Mutations in a minibinder against ribonuclease H

The target is ribonuclease H from Buchnera aphidicola subsp. Baizongia pistaciae.

Target sequence: MLKTIKIFSDGSCLGNPGPGGYSFIIQHLEYENISSSGFYLTTNNRMELMGIIVATESLKQPCCITISTDSQYVQKGILYWIKNWKTKGWKTSRKTYVKNVDLWLRLEKSLNLHQVTWKWIKSHSGNKKNEQCDHLARESAKFPTLKDFGYIL

Starting binder sequence: MDEVFEKLLKDAEEVYEQYVKRVEELKREGSPDFEEKAKRVFKNYVFDIAYLAGLADIVRELSQ

Modelled complex:
């Protein structure tokens, strides 16, 4: 029987591109793990992806996870874009890869062991955990400590 | 393709050099919270190196 895990995540960027941050909350039973990090130069879309990636990578065994995000970018990628990207080798042209391909591949890899259910949240809908993640991501963006090496590559 | 891997290697060398420099600065400060600050610096270093290693794997996969 797989553990049941809830993940809430959000990303933020001060300027776009600019300093950014992500945050996530992982809930299992009565336990809650909250994490956030800031990056010197990144984008909003990359931070929205990164939060989910880091949260799922932190799980040490296969789980049943429910991932909540208000990211339209993540939603569109998961629901509409990723199937076509995979059939075309992650390319938009013969020499150009999909934007943020490094993070999309990393996300897919991080989810592979798990049973994933997505919860698409509307921004400003009163979800307290989503609001907490938004706040923490914005605060982390003010105090960056990490580099987004895939953005400047 | 070798250019991308050379860049990633240079990035890793810079990450290590900044880590060493930051730890030396913390030692000179001599503050009573040195251990907590050093742990935080080390965690960031590990995050950066792991990120770079993951990028190298992705570049390798995309080259196939």
């Amino acid at each position: 029987m797989l553990k049941t895990i809830k993940i809430f995540s959000d990303g933020s960027c001060l300027g776009n591109p600019g300093p950014g941050g992500y945050s996530f909350i992982i809930q299992h039973l009565e336990y809650e793990n909250i994490s956030s990090s800031g990056f010197y130069l990144t984008t909003n879309n990359r931070m929205e992806l990164m939060g989910i990636i880091v949260a799922t990578e932190s799980l040490k065994q296969p789980c049943c996870i429910t991932i909540s995000t208000d990211s339209q970018y993540v939603q569109k990628g998961i629901l509409y874009w990723i199937k076509n990207w995979k059939t075309k080798g992650w390319k938009t042209s013969r020499k150009t890869y999909v934007k943020n391909v490094d993070l999309w591949l990393r996300l897919e890899k991080s989810l592979n062991l798990h049973q994933v259910t997505w919860k698409w949240i509307k921004s400003h809908s009163g979800n307290k955990k989503n609001e907490q993640c938004d706040h923490l991501a914005r605060e982390s963006a003010k105090f960056p400590t990490l580099k987004d090496f895939g953005y400047i590559l | 393709m070798d250019e991308v891997f050379e860049k990633l290697l240079k990035d890793a060398e810079e990450v290590y050099e900044q880590y060493v420099k930051r730890v030396e600065e913390l030692k000179r400060e001599g503050s009573p919270d040195f251990e907590e600050k050093a742990k935080r610096v080390f965690k960031n270093y590990v995050f950066d190196i792991a990120y770079l290693a993951g990028l190298a794997d992705i570049v390798r996969e995309l080259s196939q």

All structures and effects here come from comparing computed models, and none is measured.

The first mutant combines V4F in helix 1 with F47M and E61Q in helix 2. The binder's Val4 touches target Leu153, its Phe47 lies against target Phe39, Val54 and Leu146, and its Glu61 forms a salt bridge with target Lys109. This variant's affinity is estimated to be far lower than that of the starting design. It has no reliable placement; losing the aromatic ring from a hydrophobic patch is one possible cause.

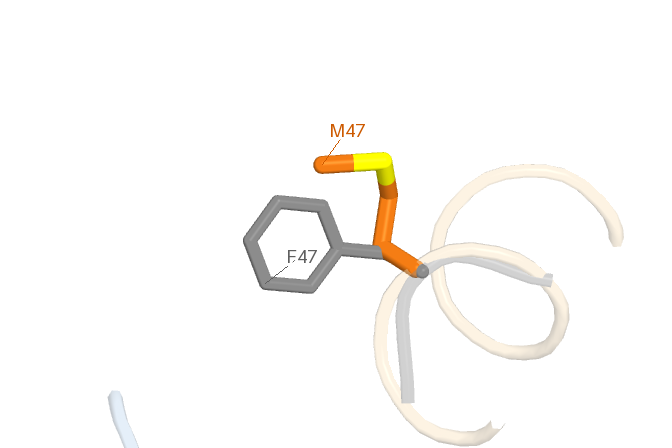
F47M, with the old binder overlaid on the new pose and no target residue in range; close-ups show old side chains gray, new ones orange and target residues blue. Each close-up shows one of several predicted models, with close polar atoms joined by dashes; the discussion ignores those that don't recur across predictions.

The next mutant carries L8F, F47I and I58D. Binder Leu8 grazes target Leu153, binder Phe47 covers the hydrophobic patch, and binder Ile58 rests against target Asp102. Relative to the running best, these mutations make the predicted interaction much weaker. The pose is uncertain, but the lost ring or repulsion between the new aspartate and target Asp102 could contribute.

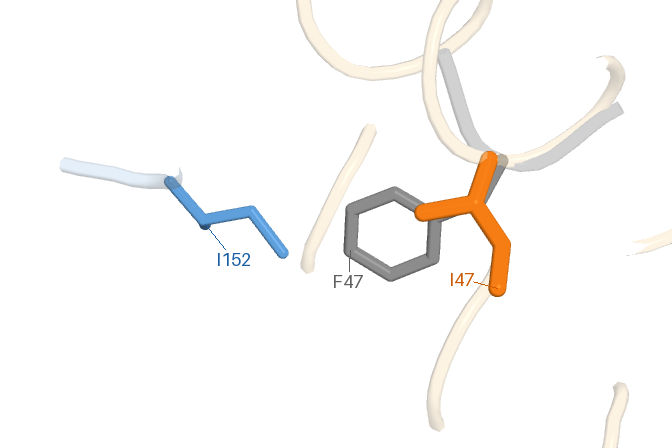
F47I with target Ile152, the old binder overlaid on the new pose.

D48S, Y51F and L55F all lie in helix 2. Binder Asp48 touches target Phe149, binder Tyr51 hydrogen-bonds to target Arg46 and Asp148, and binder Leu55 meets target Asp102, Phe149 and Gly150. Predicted binding goes down sharply. No dependable pose emerges. Phenylalanine lacks tyrosine's hydrogen-bonding hydroxyl, which makes Y51F a suspect, though it is not tested alone.

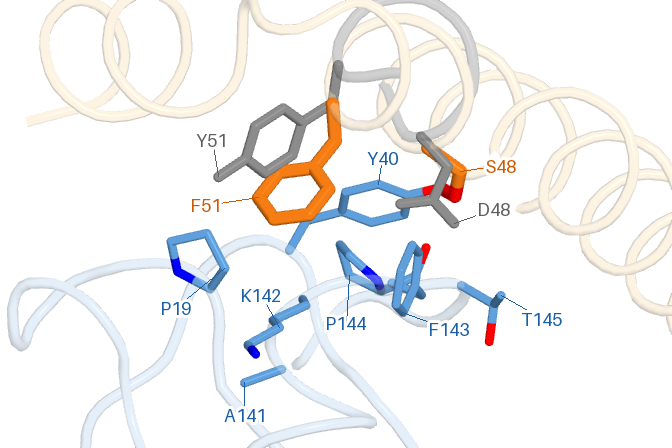
Y51F and D48S with target Pro19, Tyr40 and Ala141 through Thr145, the old binder overlaid on the new pose.

D11E, N44D and E61Q change residues that contact target Phe149, Leu146 and Lys109, respectively. This variant's affinity is estimated to be higher, and it becomes the running best. Binder Glu11 additionally reaches target Leu153, while binder Val4 loses that contact. Binder Asp44 adds a hydrogen bond to target Thr145, and binder Tyr51 gains contact with target Phe149 and a hydrogen bond to the target's Gly150 backbone. Together these gains may outweigh the salt bridge lost with E61Q.

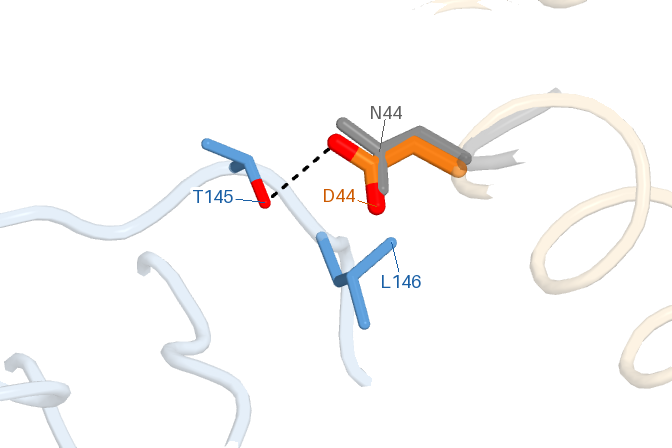
N44D with target Thr145 and Leu146.

E24R and A53S, at helical positions without steady target contact, come with D48S, beside target Phe149. Relative to the running best, the trio makes the modelled interaction stronger, and all three are carried forward. Binder Ser48 still touches target Phe149, the other two remain unengaged, and binder Glu11 gains a salt bridge to target Lys147. A small, neutral residue may suit the aromatic neighbor better than aspartate does, but the credit cannot be divided.

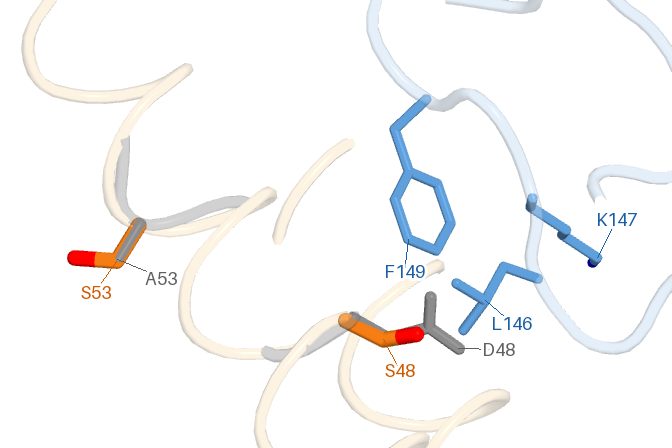
D48S and A53S with target Leu146, Lys147 and Phe149.

D33E in the loop, with A50T and G54A in helix 2, alters residues that have no consistent target partner. Predicted binding goes down. Binder Ala54 brushes target Arg106 and binder Ile58 picks up target Leu105, but the binder's Val15 and Phe47 lose target Phe149 and Val54, respectively. The added bulk may shift how the helices sit.

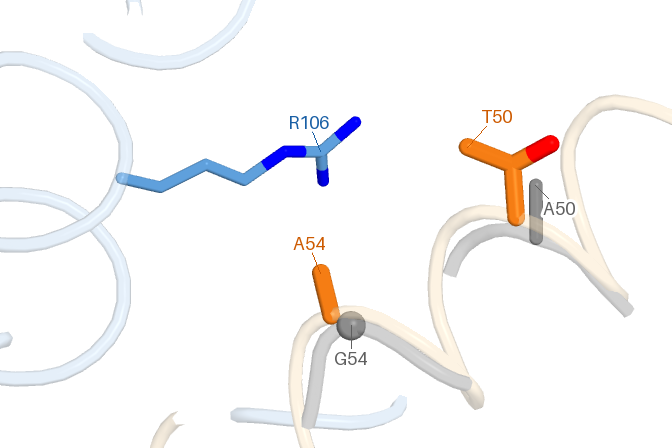
G54A and A50T with target Arg106.

S48L alone replaces the serine next to target Phe149. The variant's affinity is estimated to be far lower than that of the running best. No trustworthy pose is available to explain this, but the position probably lacks room for leucine, however well it might otherwise match an aromatic ring.

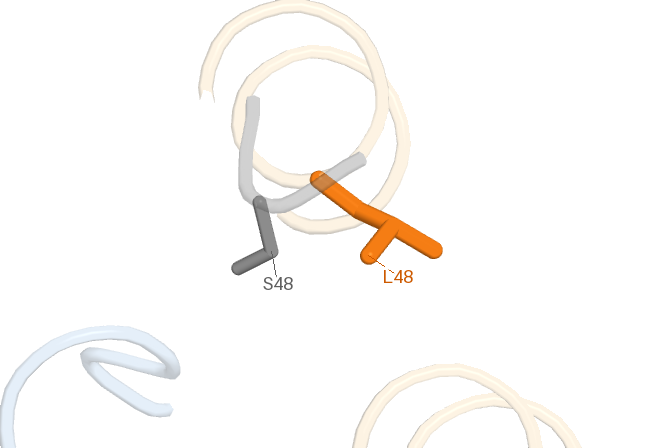
S48L, with the old binder overlaid on the new pose and no target residue in range.

L9A and K21E change helix 1 residues without steady target contact, while I58S shortens the side chain against target Asp102. The computed interaction is neither appreciably stronger nor weaker, so the running best stands. Binder Ser58 only skims the target, and the salt bridge to target Lys147 disappears. Meanwhile binder Arg40 hydrogen-bonds to target Ser37, and binder Leu62 adds target Trp90 and Val101. These gains and losses may cancel.

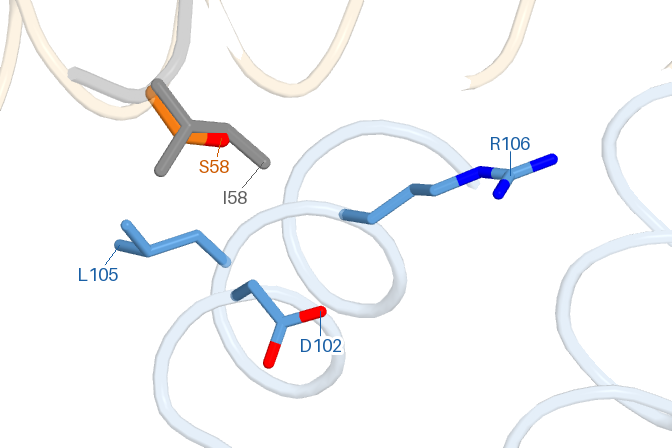
I58S with target Asp102, Leu105 and Arg106.

L62H, near the end of helix 2, replaces a leucine that lies against target Tyr97 and Leu105 and makes a backbone hydrogen bond to that tyrosine. Predicted binding stays about level, and the mutation is not kept. Histidine preserves those contacts and adds a hydrogen bond to target Tyr97, while binder Lys43 bonds to target Ser35. Binder Val15 loses target Phe149, perhaps offsetting the gains.

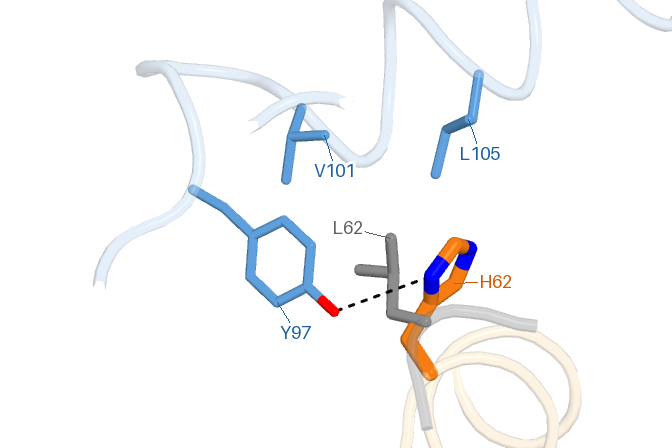
L62H with target Tyr97, Val101 and Leu105.

V15Y enlarges a helix 1 residue that sits against target Phe149. This variant's affinity is estimated to be lower than that of the running best. The tyrosine only grazes target Thr145, Leu146 and Phe149, and binder Glu11 loses target Leu153, although binder Arg40 bonds to target Ser37. Compact valine seems to fit this space more closely.

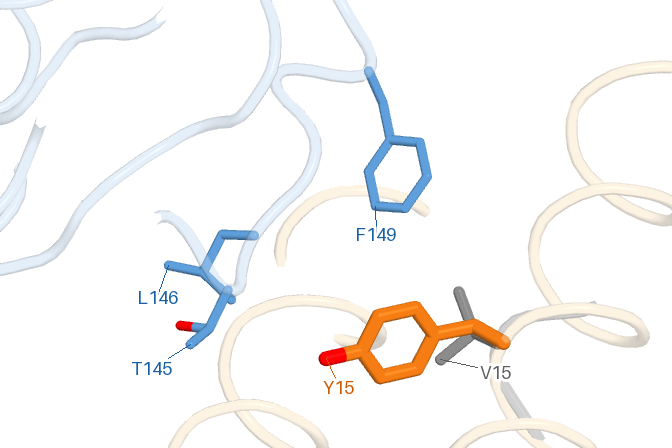
V15Y with target Thr145, Leu146 and Phe149.

F5L, E11I and S48N come next. Binder Phe5 has no steady partner, binder Glu11 engages target Lys147, Phe149 and Leu153, and binder Ser48 touches target Phe149. Relative to the running best, the predicted interaction is much weaker. The new isoleucine and asparagine each contact only target Phe149, and binder Tyr51 loses its bond to target Gly150. Shorter reach at binder position 11 or crowding at 48 could be responsible.

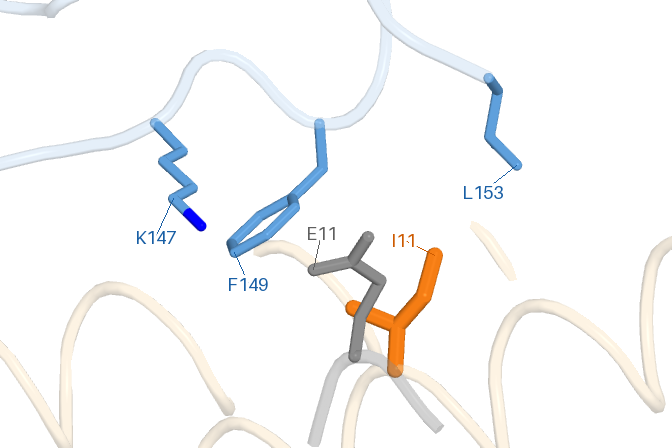
E11I with target Lys147, Phe149 and Leu153.

D44S, S48Y and I58K run along helix 2, where binder Asp44 hydrogen-bonds to target Thr145 and the other two residues meet target Phe149 and Asp102. Expected binding falls steeply. The binder cannot be placed with confidence. Bulk at its position 48 is a plausible cause, given S48L, though removing the aspartate may also matter.

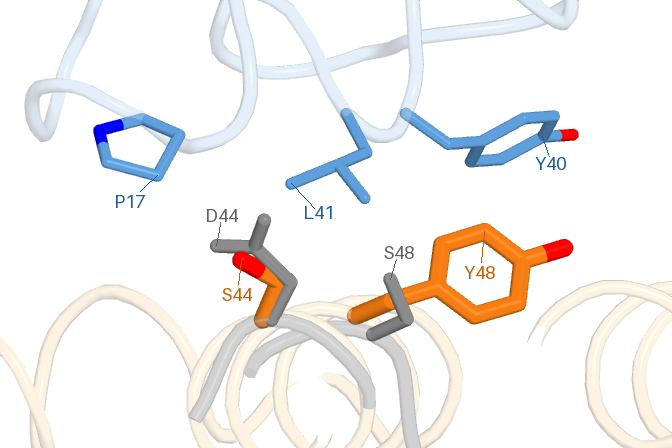
D44S and S48Y with target Pro17, Tyr40 and Leu41, the old binder overlaid on the new pose.

E11V, Y51S and L55I change residues surrounding target Phe149, including the glutamate paired with target Lys147 and the tyrosine bonded to target Arg46, Asp148 and Gly150. Affinity is estimated to be far below that of the running best. The salt bridge and the tyrosine's bonds vanish, and binder Ile55 retains only target Phe149. New hydrogen bonds from the binder's Arg22 and Arg40 apparently cannot compensate, perhaps because serine leaves the tyrosine's site largely empty.

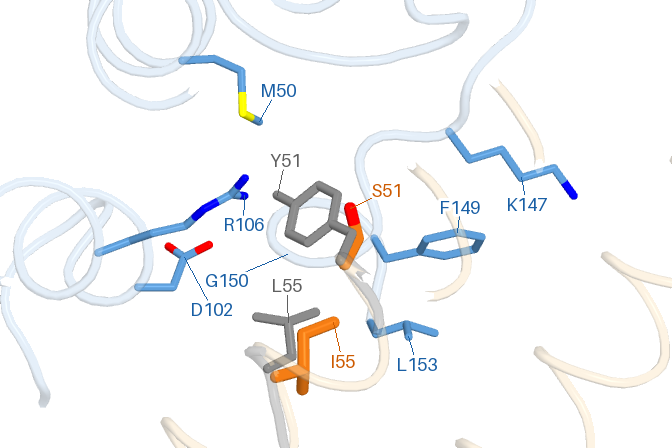
Y51S and L55I with target residues including Met50, Asp102, Phe149 and Gly150.

E11W alone replaces the helix 1 glutamate that pairs with target Lys147 and touches target Phe149 and Leu153. The mutation makes the predicted interaction stronger and joins the running best. Tryptophan gives up the salt bridge, keeps both nonpolar partners and adds target Ile152, while binder Ser48 eases away from target Phe149. Covering this hydrophobic cluster with a broad ring appears to be worth more than the charge pair.

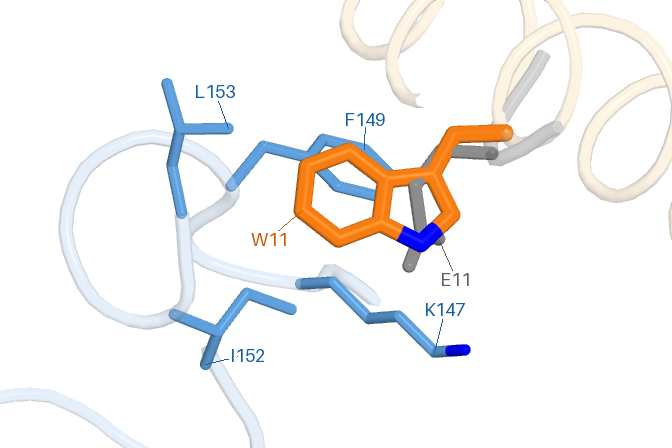
E11W with target Lys147, Phe149, Ile152 and Leu153.

Another mutant carries K7F, F47M and S48Y. Binder Lys7 brushes target Leu153, binder Phe47 covers target Phe39, Val54 and Leu146, and binder Ser48 lightly touches target Leu146 and Phe149. Predicted binding goes down greatly. The binder docks differently, with its Phe7 on target Tyr97 and Val101, its Met47 on target Phe149, and its Tyr48 on target Phe149, Ile152 and Leu153. The original arrangement may not tolerate the lost ring and added bulk.

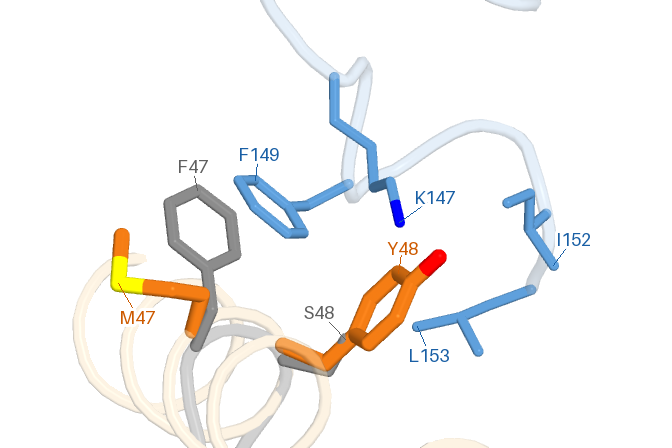
F47M and S48Y with target Lys147, Phe149, Ile152 and Leu153, the old binder overlaid on the new pose.

The best design overall is the E11W mutant, which differs from the start by D11W, E24R, N44D, D48S, A53S and E61Q. Its interface is confidently modelled, and its predicted binding is far better than the starting design's.

Final binder sequence: MDEVFEKLLKWAEEVYEQYVKRVRELKREGSPDFEEKAKRVFKDYVFSIAYLSGLADIVRQLSQ

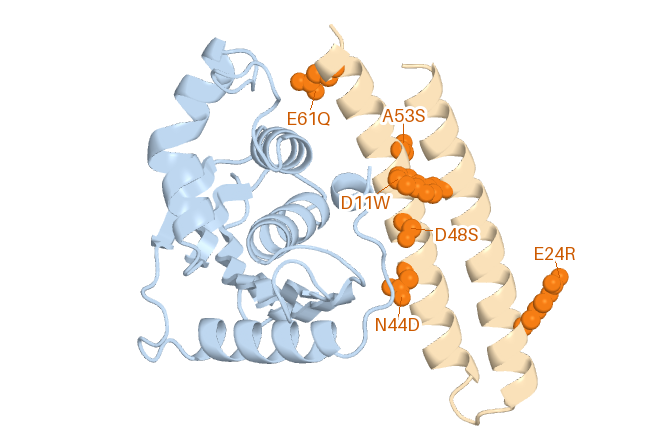
The final complex, with the target pale blue, the binder pale orange and side chains that differ from the start as orange spheres.

The predictions favor a binder that surrounds target Phe149 with nonpolar side chains: tryptophan at binder position 11, reaching on to target Ile152 and Leu153, compact valine at 15, and leucines at 52 and 55. They also favor keeping binder Phe47 against target Phe39, Val54 and Leu146, and binder Tyr51 bonded to target Arg46, Asp148 and Gly150, although neither is mutated alone. Binder Asp44 suits target Thr145, with the same caveat. Toward the binder's end there is more latitude, with histidine tolerated at 62 and, in one combination, serine at 58.

On the binder, the predictions argue against bulk at position 48, where serine is retained, against tyrosine at 15, and against removing the ring at 47 or the hydroxyl-bearing ring at 51. They appear to reward close fit around target Phe149 more than salt bridges or extra hydrogen bonds at the rim.